# Design review: a minibinder for a Roseobacteraceae glycosyltransferase

The target is a glycosyltransferase from Roseobacteraceae.

Target sequence: MTVGTIEPRKNHALLLDLWPEIPEADLLICGSRGWENHAVFARLDARPDRVHELPGLSDAQIAGLLRGSAGMLFPSLAEGYGLPPVEAALLGVPVLCNDLPIYREVLGNIPVYADASDRYLWRNKIIEMAAHHRADRDGQGRAAPTFDPPTWETHFNKALTLT

Starting binder sequence: GLDVREMARESLGGAYLKLVLIFNDEDGVALVAISKEKNGKREYTYEILPARTEEAREKIIKEELKKFKKMWKELPQ

This is the structural model for those sequences.
């Protein structure tokens, strides 16, 4: 599952490149179309298999989908804050994100990090994430990560209030 | 976990209708997502239904498929 406006820096193109190679997993793209991303829009309008564009969901609907999902995918090339990975971490949902200094500062060891230019690593980590999620449903569970960063919590609460 | 089911139809005239059913075990609900495209306009609607049992899920699938077929017949082709 990925969350946020469909814009170039969010790098939906990476996920759309990979998804034909991802066996039996659905991609939920939870966001409205943004600016200057016509190549991605054309690919979404081609209606790729197992890819679902879900714009205009409420925060409660997004949180519900996150809780049930195999994890948050956030291949963003640049972020000021990266709220969606923080939201997923607070819900105890696995996170796979681009290796950015801001994410390491805010989220520490909670996410799996993969450089967005390494498509093979991203593909393999998505497949692993889906496999771990299936194992958890079958009673092979792993504990949700403990998440208690006092500094970013202040910033995160402020951002949630503004949204 | 999430269990995702989908159905879609499109016409040569560019009409498009998609149904996505997302069964959420954690919340015991189904998200019903309907998207349609007509005259270049895209429209998305969402509904939440109780779906705690297999019987409830099967009923939702049947009823939403009936709604889908009716909506398709009502879309201008």
């Amino acid at each position: 599952m990925t969350v946020g406006t469909i814009e170039p820096r969010k790098n939906h193109a990476l996920l759309l490149d990979l998804w034909p190679e991802i066996p039996e997993a659905d991609l939920l793209i939870c966001g409205s179309r943004g600016w200057e991303n016509h190549a991605v829009f054309a690919r979404l309008d081609a209606r790729p298999d197992r890819v679902h564009e879900l714009p205009g969901l409420s925060d409660a609907q997004i949180a519900g989908l996150l809780r049930g999902s195999a994890g948050m995918l956030f291949p963003s090339l640049a972020e000021g804050y990266g709220l969606p990975p923080v939201e997923a971490a607070l819900l105890g949902v696995p996170v796979l994100c681009n290796d950015l200094p801001i994410y390491r500062e805010v989220l520490g060891n909670i996410p799996v990090y993969a450089d967005a230019s390494d498509r093979y690593l991203w593909r393999n980590k998505i497949i692993e994430m889906a496999a771990h999620h299936r194992a958890d449903r079958d009673g092979q569970g792993r504990a949700a990560p403990t998440f208690d960063p006092p500094t970013w919590e202040t910033h995160f609460n402020k951002a949630l209030t503004l949204t | 976990g999430l269990d995702v089911r989908e159905m879609a139809r499109e016409s040569l005239g560019g009409a498009y209708l998609k149904l996505v059913l997302i069964f959420n075990d954690e919340d015991g609900v189904a998200l019903v997502a309907i998207s349609k495209e007509k005259n270049g306009k895209r429209e998305y609607t969402y509904e939440i239904l109780p779906a705690r049992t297999e019987e409830a899920r099967e009923k939702i699938i049947k009823e939403e498929l009936k709604k889908f077929k009716k909506m398709w017949k009502e879309l201008p082709q």

However plausible, the structures and binding effects described here are computed predictions, not measurements.

## Trial 1: p.Glu37Asp

Computed against the starting design, the first parent sequence, p.Glu37Asp is strongly negative for binding. Glu37, on binder strand 3, forms a salt bridge with target Arg47, whereas the variant cannot be placed reliably on the target. Aspartate keeps the charge but is one methylene shorter, so reach probably matters. Glu37 stays.

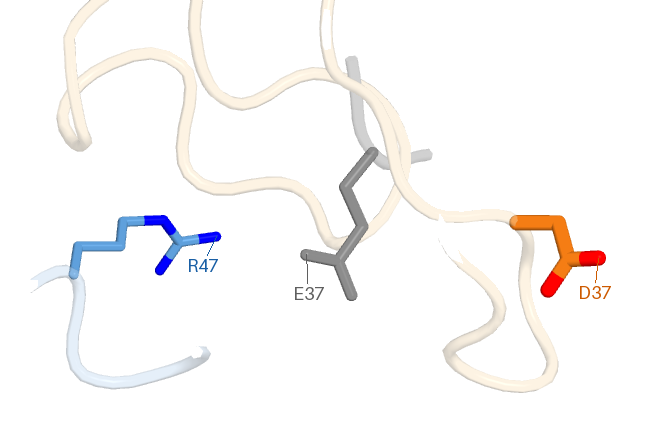
Close-up of p.Glu37Asp laid onto the parent pose, with the old side chain gray, the new one orange and target Arg47 blue. Each close-up shows one of several predicted models, with close polar atoms joined by dashes; some don't hold up in repeat predictions, and the text doesn't count them.

## Trial 2: p.Tyr16Phe

The substitution p.Tyr16Phe greatly weakens predicted binding. Tyr16, on binder strand 2, lies against target Arg47; with phenylalanine, no convincing complex emerges. Only the hydroxyl is removed, suggesting that the ring needs a polar tip in this charged neighbourhood. The parent sequence is unchanged.

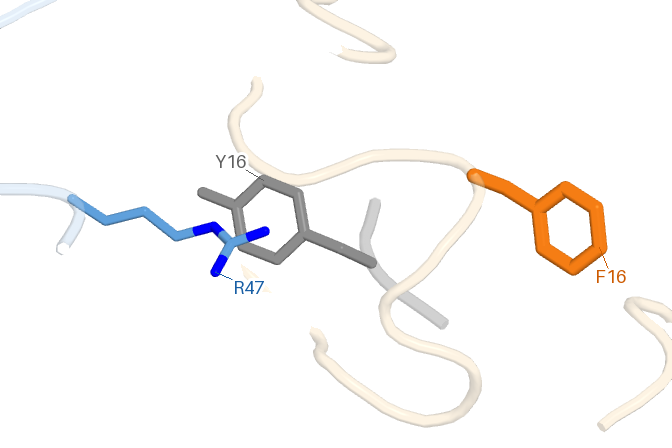
The p.Tyr16Phe variant overlaid on the parent pose, with target Arg47.

## Trial 3: p.Val20Ser

The p.Val20Ser variant's modelled grip on the target is looser than before. Val20, on binder strand 2, grazes target His52, while serine makes no lasting contact. Binder Lys18 also loses its hydrogen bond to His52, and binder Ile22 its packing against target Leu28. Valine, nonpolar and well suited to strands, may hold these neighbours in position, and it is retained.

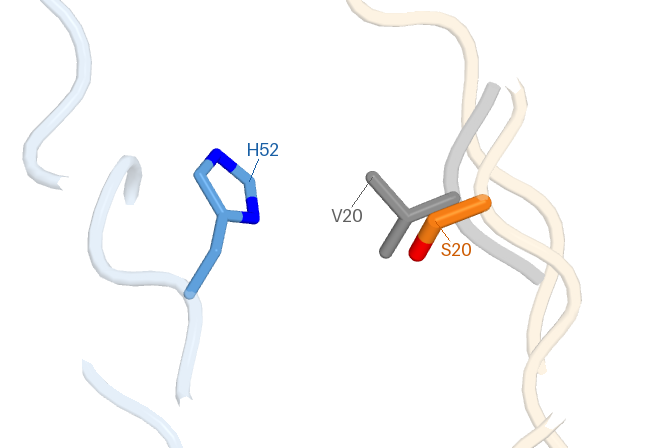
The p.Val20Ser site beside target His52.

## Trial 4: p.Leu2Phe

What p.Leu2Phe does to predicted binding is weaken it. Leu2, on binder strand 1, nestles against target Leu65, Gly68 and Ser69 and shares a backbone hydrogen bond with Gly68. Phenylalanine keeps the packing and adds target Leu28, but that bond disappears, as does binder Glu26's contact with Gly68. The ring may displace the strand end, a cost that new contacts elsewhere apparently cannot repay. Leu2 stays.

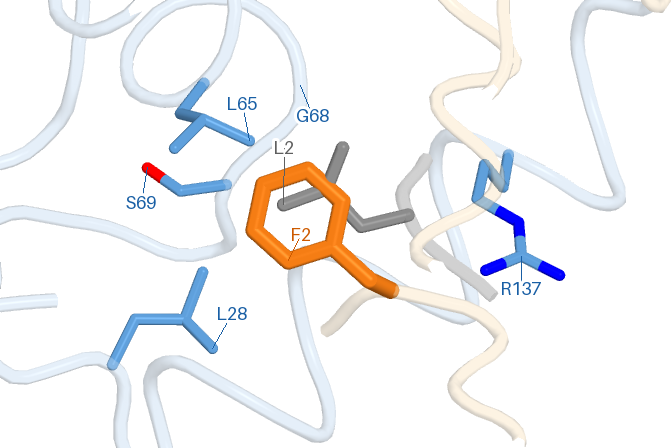
The p.Leu2Phe site among target Leu28, Leu65, Gly68, Ser69 and Arg137.

## Trial 5: p.Tyr46Met

Compared with the parent sequence, p.Tyr46Met is computed to be sharply negative for binding. Tyr46, on binder strand 4, covers target Leu54, Pro55 and Leu57 and hydrogen-bonds to the Pro55 backbone. The variant has no dependable bound position, probably because methionine supplies neither a flat ring nor a hydrogen-bond donor. It is dropped.

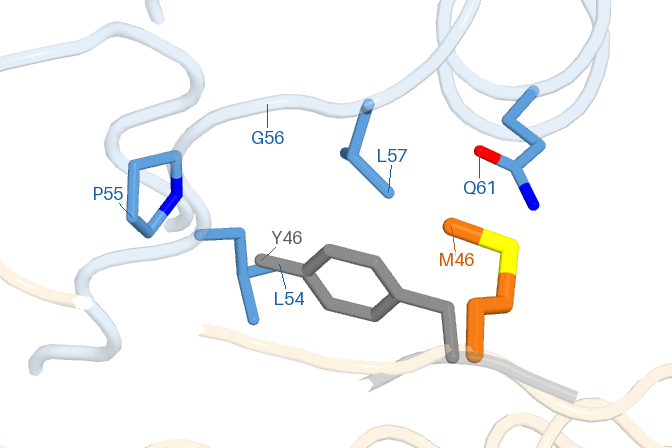
The p.Tyr46Met variant on the parent pose, with target Leu54, Pro55, Gly56, Leu57 and Gln61.

## Trial 6: p.Arg42Lys

The substitution p.Arg42Lys improves predicted binding. Arg42, on binder strand 4, forms a salt bridge with target Asp45 but sits near the like-charged target Arg33. Lysine keeps the bridge and now packs against Arg33, so its smaller charged group may fit better despite the remaining repulsion. Binder Leu31 also gains contact with target Leu57, while binder Glu37 comes near the like-charged Asp45. This variant becomes the parent sequence.

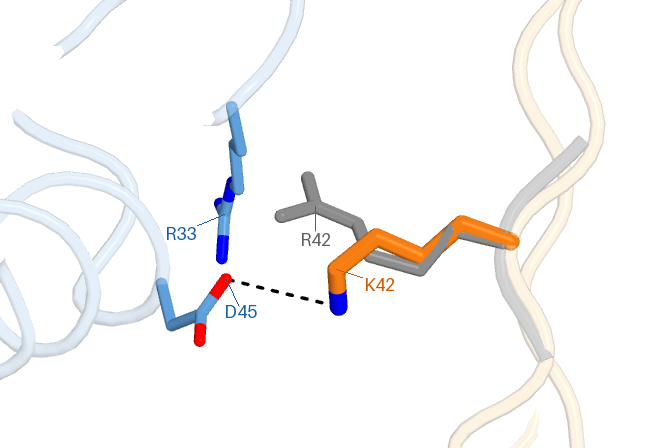
The p.Arg42Lys site with target Arg33 and Asp45, the earlier binder laid onto the new pose.

## Trial 7: p.Ile61Glu

The p.Ile61Glu variant's predicted hold is far looser than that of the parent sequence. Neither residue at this position in binder helix 1 contacts the target steadily, yet the binder shifts and its Glu26 leaves target Gly68. The contacts explain little; a charge here may disturb the helix's packing within the binder. The substitution is discarded.

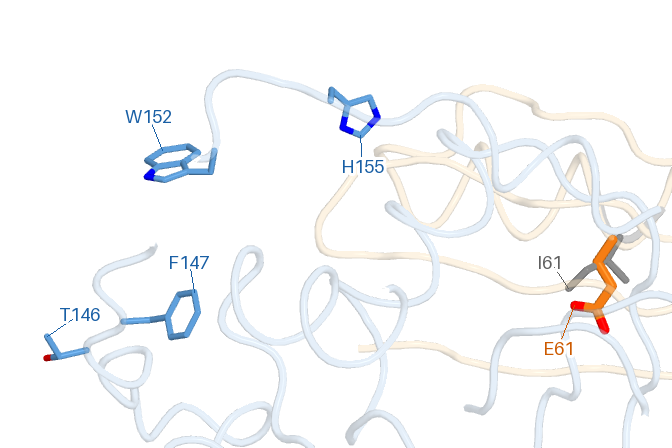
The p.Ile61Glu site with target Thr146, Phe147, Trp152 and His155.

## Trial 8: p.Tyr16Ala

The modelled effect of p.Tyr16Ala is to weaken binding severely. Alanine only brushes target Arg47, where the tyrosine ring rests against it. The binder moves, losing the hydrogen bond from its Lys18 to target His52 and the packing of its Leu31 against target Leu57. Together with trial 2, this suggests that position 16 needs both ring and hydroxyl. Tyr16 stays.

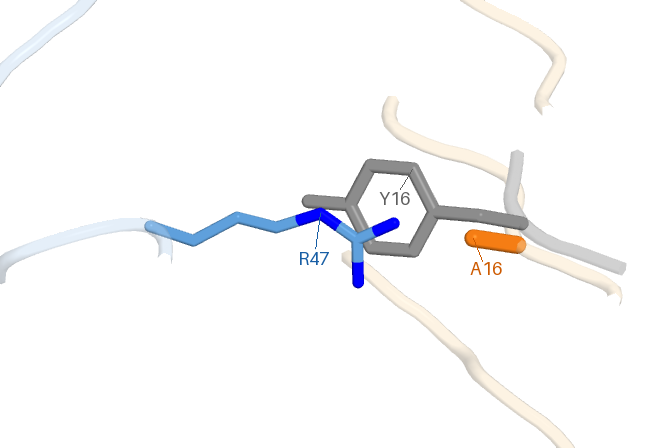
The p.Tyr16Ala site beside target Arg47.

## Trial 9: p.Gly1Phe

Predicted binding after p.Gly1Phe remains comparable to that of the parent sequence. The binder's terminal glycine skims target Gly68, His133 and Arg137, and phenylalanine packs against the last two. Contact made from a presumably mobile chain end may be worth little. The substitution is not carried forward.

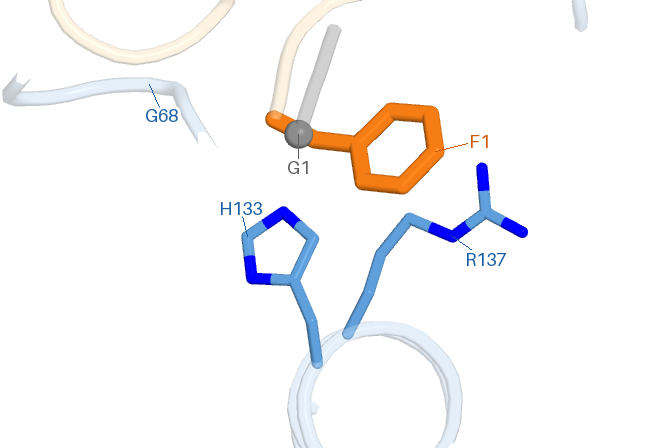
The p.Gly1Phe site with target Gly68, His133 and Arg137.

## Trial 10: p.Arg5Leu

Computed against the parent sequence, p.Arg5Leu is negative for binding. Neither side chain, on binder strand 1, engages the target consistently. Binder Asp3 gains a salt bridge with target Arg137, while binder Leu31 loses target Leu57. The effect appears indirect, with no clear cause in the contacts. Arg5 is kept.

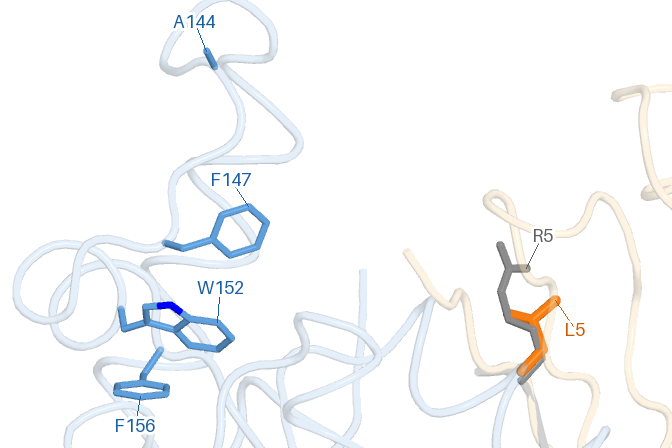
The p.Arg5Leu site with target Ala144, Phe147, Trp152 and Phe156.

## Trial 11: p.Leu21Glu

The substitution p.Leu21Glu drastically weakens modelled binding. Leu21, on binder strand 2, has no stable target contact, yet the variant finds no credible docking position. Side chains alternate faces along a strand, so Leu21 probably points opposite Val20 and Ile22, into the binder's core, where a charge would be costly. Leu21 stays.

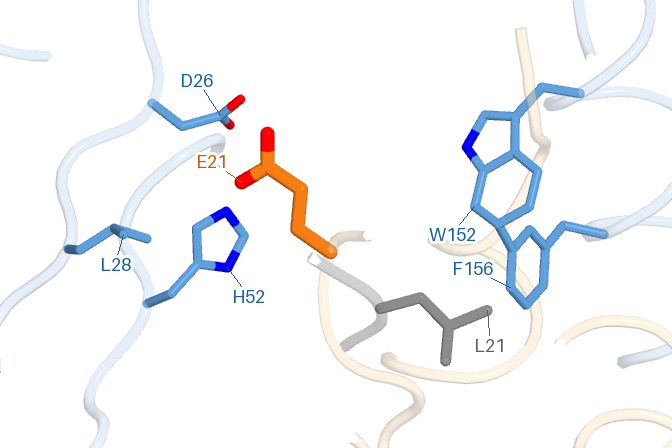
The p.Leu21Glu variant on the parent pose, with target Asp26, Leu28, His52, Trp152 and Phe156.

## Trial 12: p.Leu31Phe

The p.Leu31Phe variant's grip is predicted to be looser than before. Leu31, on binder strand 3, meets target Leu57 and Leu65. Phenylalanine keeps both and reaches target Gln61, but the binder shifts and its Glu6 approaches the like-charged target Asp26. The ring seems too bulky for this hydrophobic patch, and leucine is retained.

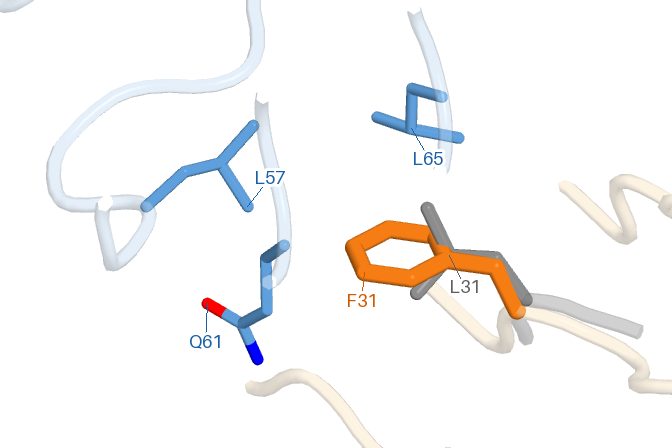
The p.Leu31Phe site with target Leu57, Gln61 and Leu65.

## Trial 13: p.Glu54Phe

What p.Glu54Phe does to computed binding is reduce it. This position in binder helix 1 makes no persistent target contact before or after. The binder's placement changes, but the contacts do not explain the result. Glu54 stays.

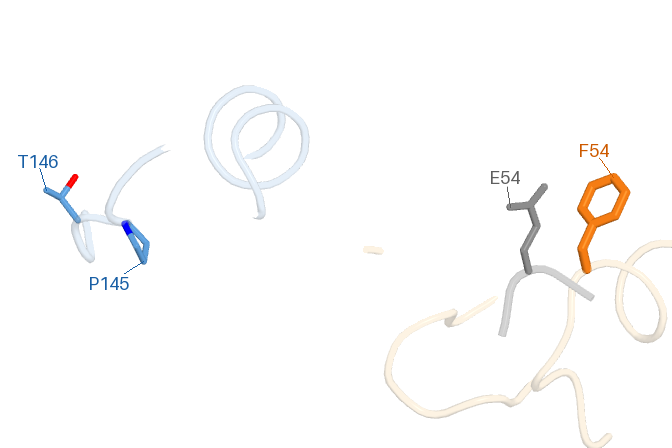
The p.Glu54Phe site with target Pro145 and Thr146.

## Trial 14: p.Val20Trp

Predicted binding after p.Val20Trp deteriorates steeply. Tryptophan trades valine's light touch on target His52 for packing against target Leu54. Binder Tyr16 gains a hydrogen bond to target Arg47, but binder Glu10 loses its salt bridge to that residue, and binder Leu31 parts from target Leu57. With serine also unfavourable, position 20 seems to suit a compact nonpolar side chain. Val20 stays.

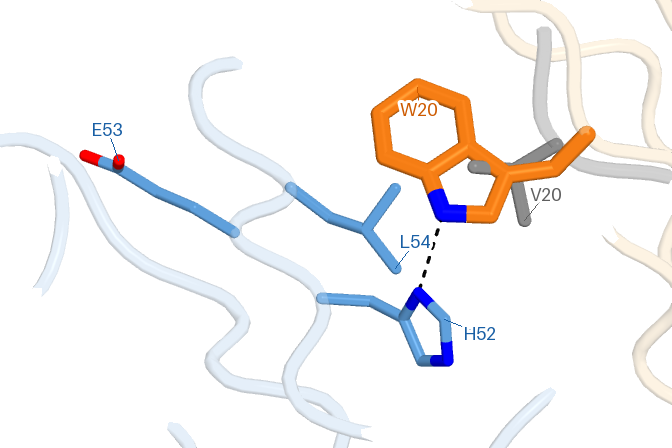
The p.Val20Trp site with target His52, Glu53 and Leu54.

## Trial 15: p.Gly14Asp

Relative to the parent sequence, p.Gly14Asp is computed to be positive for binding. Neither residue in this binder loop holds a target contact, but the binder settles differently. Its Val4 moves from target His52 to Leu28, and its Arg9 gains a hydrogen bond to the target Arg47 backbone. Binder Glu10 loses its bridge to Arg47, and binder Glu26 its contact with target Gly68. Aspartate, less flexible than glycine, may reshape the loop and so reposition the adjoining strands. It joins Lys42 in the parent sequence.

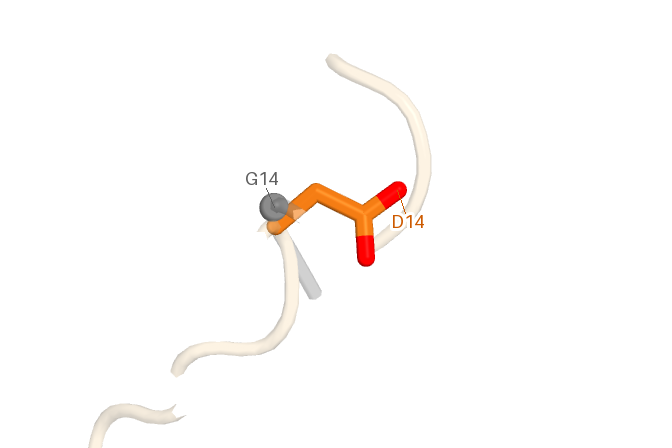
The p.Gly14Asp site, with no target residue near enough to draw.

## Trial 16: p.Ile61Ala

The substitution p.Ile61Ala strengthens predicted binding. Like isoleucine, alanine makes no sustained target contact, and binder Asp27 loses its salt bridge with target Arg67, so the contacts do not account for the gain. Alanine favours helices and may ease internal packing without the charge introduced in trial 7. The substitution is carried forward.

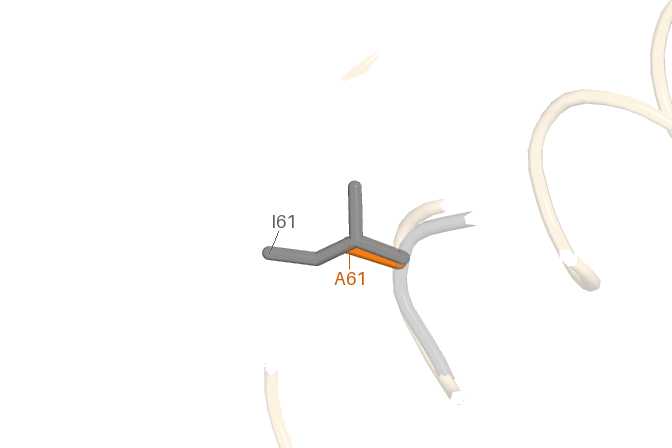
The p.Ile61Ala site, the earlier binder laid onto the new pose, with no target residue in range.

## What the predictions favour

The best design is p.Gly14Asp/p.Arg42Lys/p.Ile61Ala, with a confidently modelled interface and far better predicted binding than the start.

Final binder sequence: GLDVREMARESLGDAYLKLVLIFNDEDGVALVAISKEKNGKKEYTYEILPARTEEAREKIAKEELKKFKKMWKELPQ

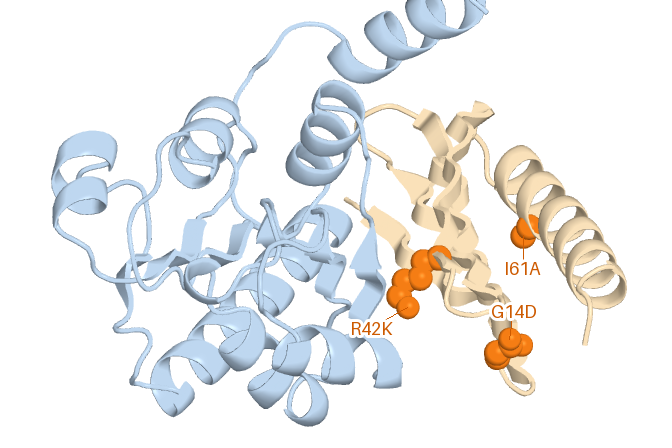
The whole final complex, target pale blue and binder pale orange, with side chains that differ from the start as orange spheres.

The predictions favour a binder sheet that presents modestly sized aliphatic side chains. Binder Leu2, Ile22 and Leu31 gather around target Leu65, binder Val4 and Ile22 cover target Leu28, and binder Val20 meets target His52. Hydrogen bonds from the binder's Leu2 backbone and Asn24 reach the target backbone at Gly68 and Gly64, respectively. Target Pro55 takes aromatic partners, binder Tyr44 and Tyr46, the latter also bonding to its backbone.

On the polar side, target Arg47 is best served by tyrosine at binder position 16 and the full reach of glutamate at 37, with binder Arg9 bonding to its backbone. Binder Lys18 hydrogen-bonds to target His52, and lysine is preferred to arginine at binder position 42, near target Asp45 and Arg33. Away from the interface, the models favour Asp14, Ala61 and the original Arg5, Leu21 and Glu54 in the binder.

The predictions argue against aromatic bulk at binder positions 2, 20 and 31, even when it adds contacts. They also disfavour serine at 20, glutamate at 21 or 61, and any trimming of binder Tyr16, Glu37 or Tyr46 tried here.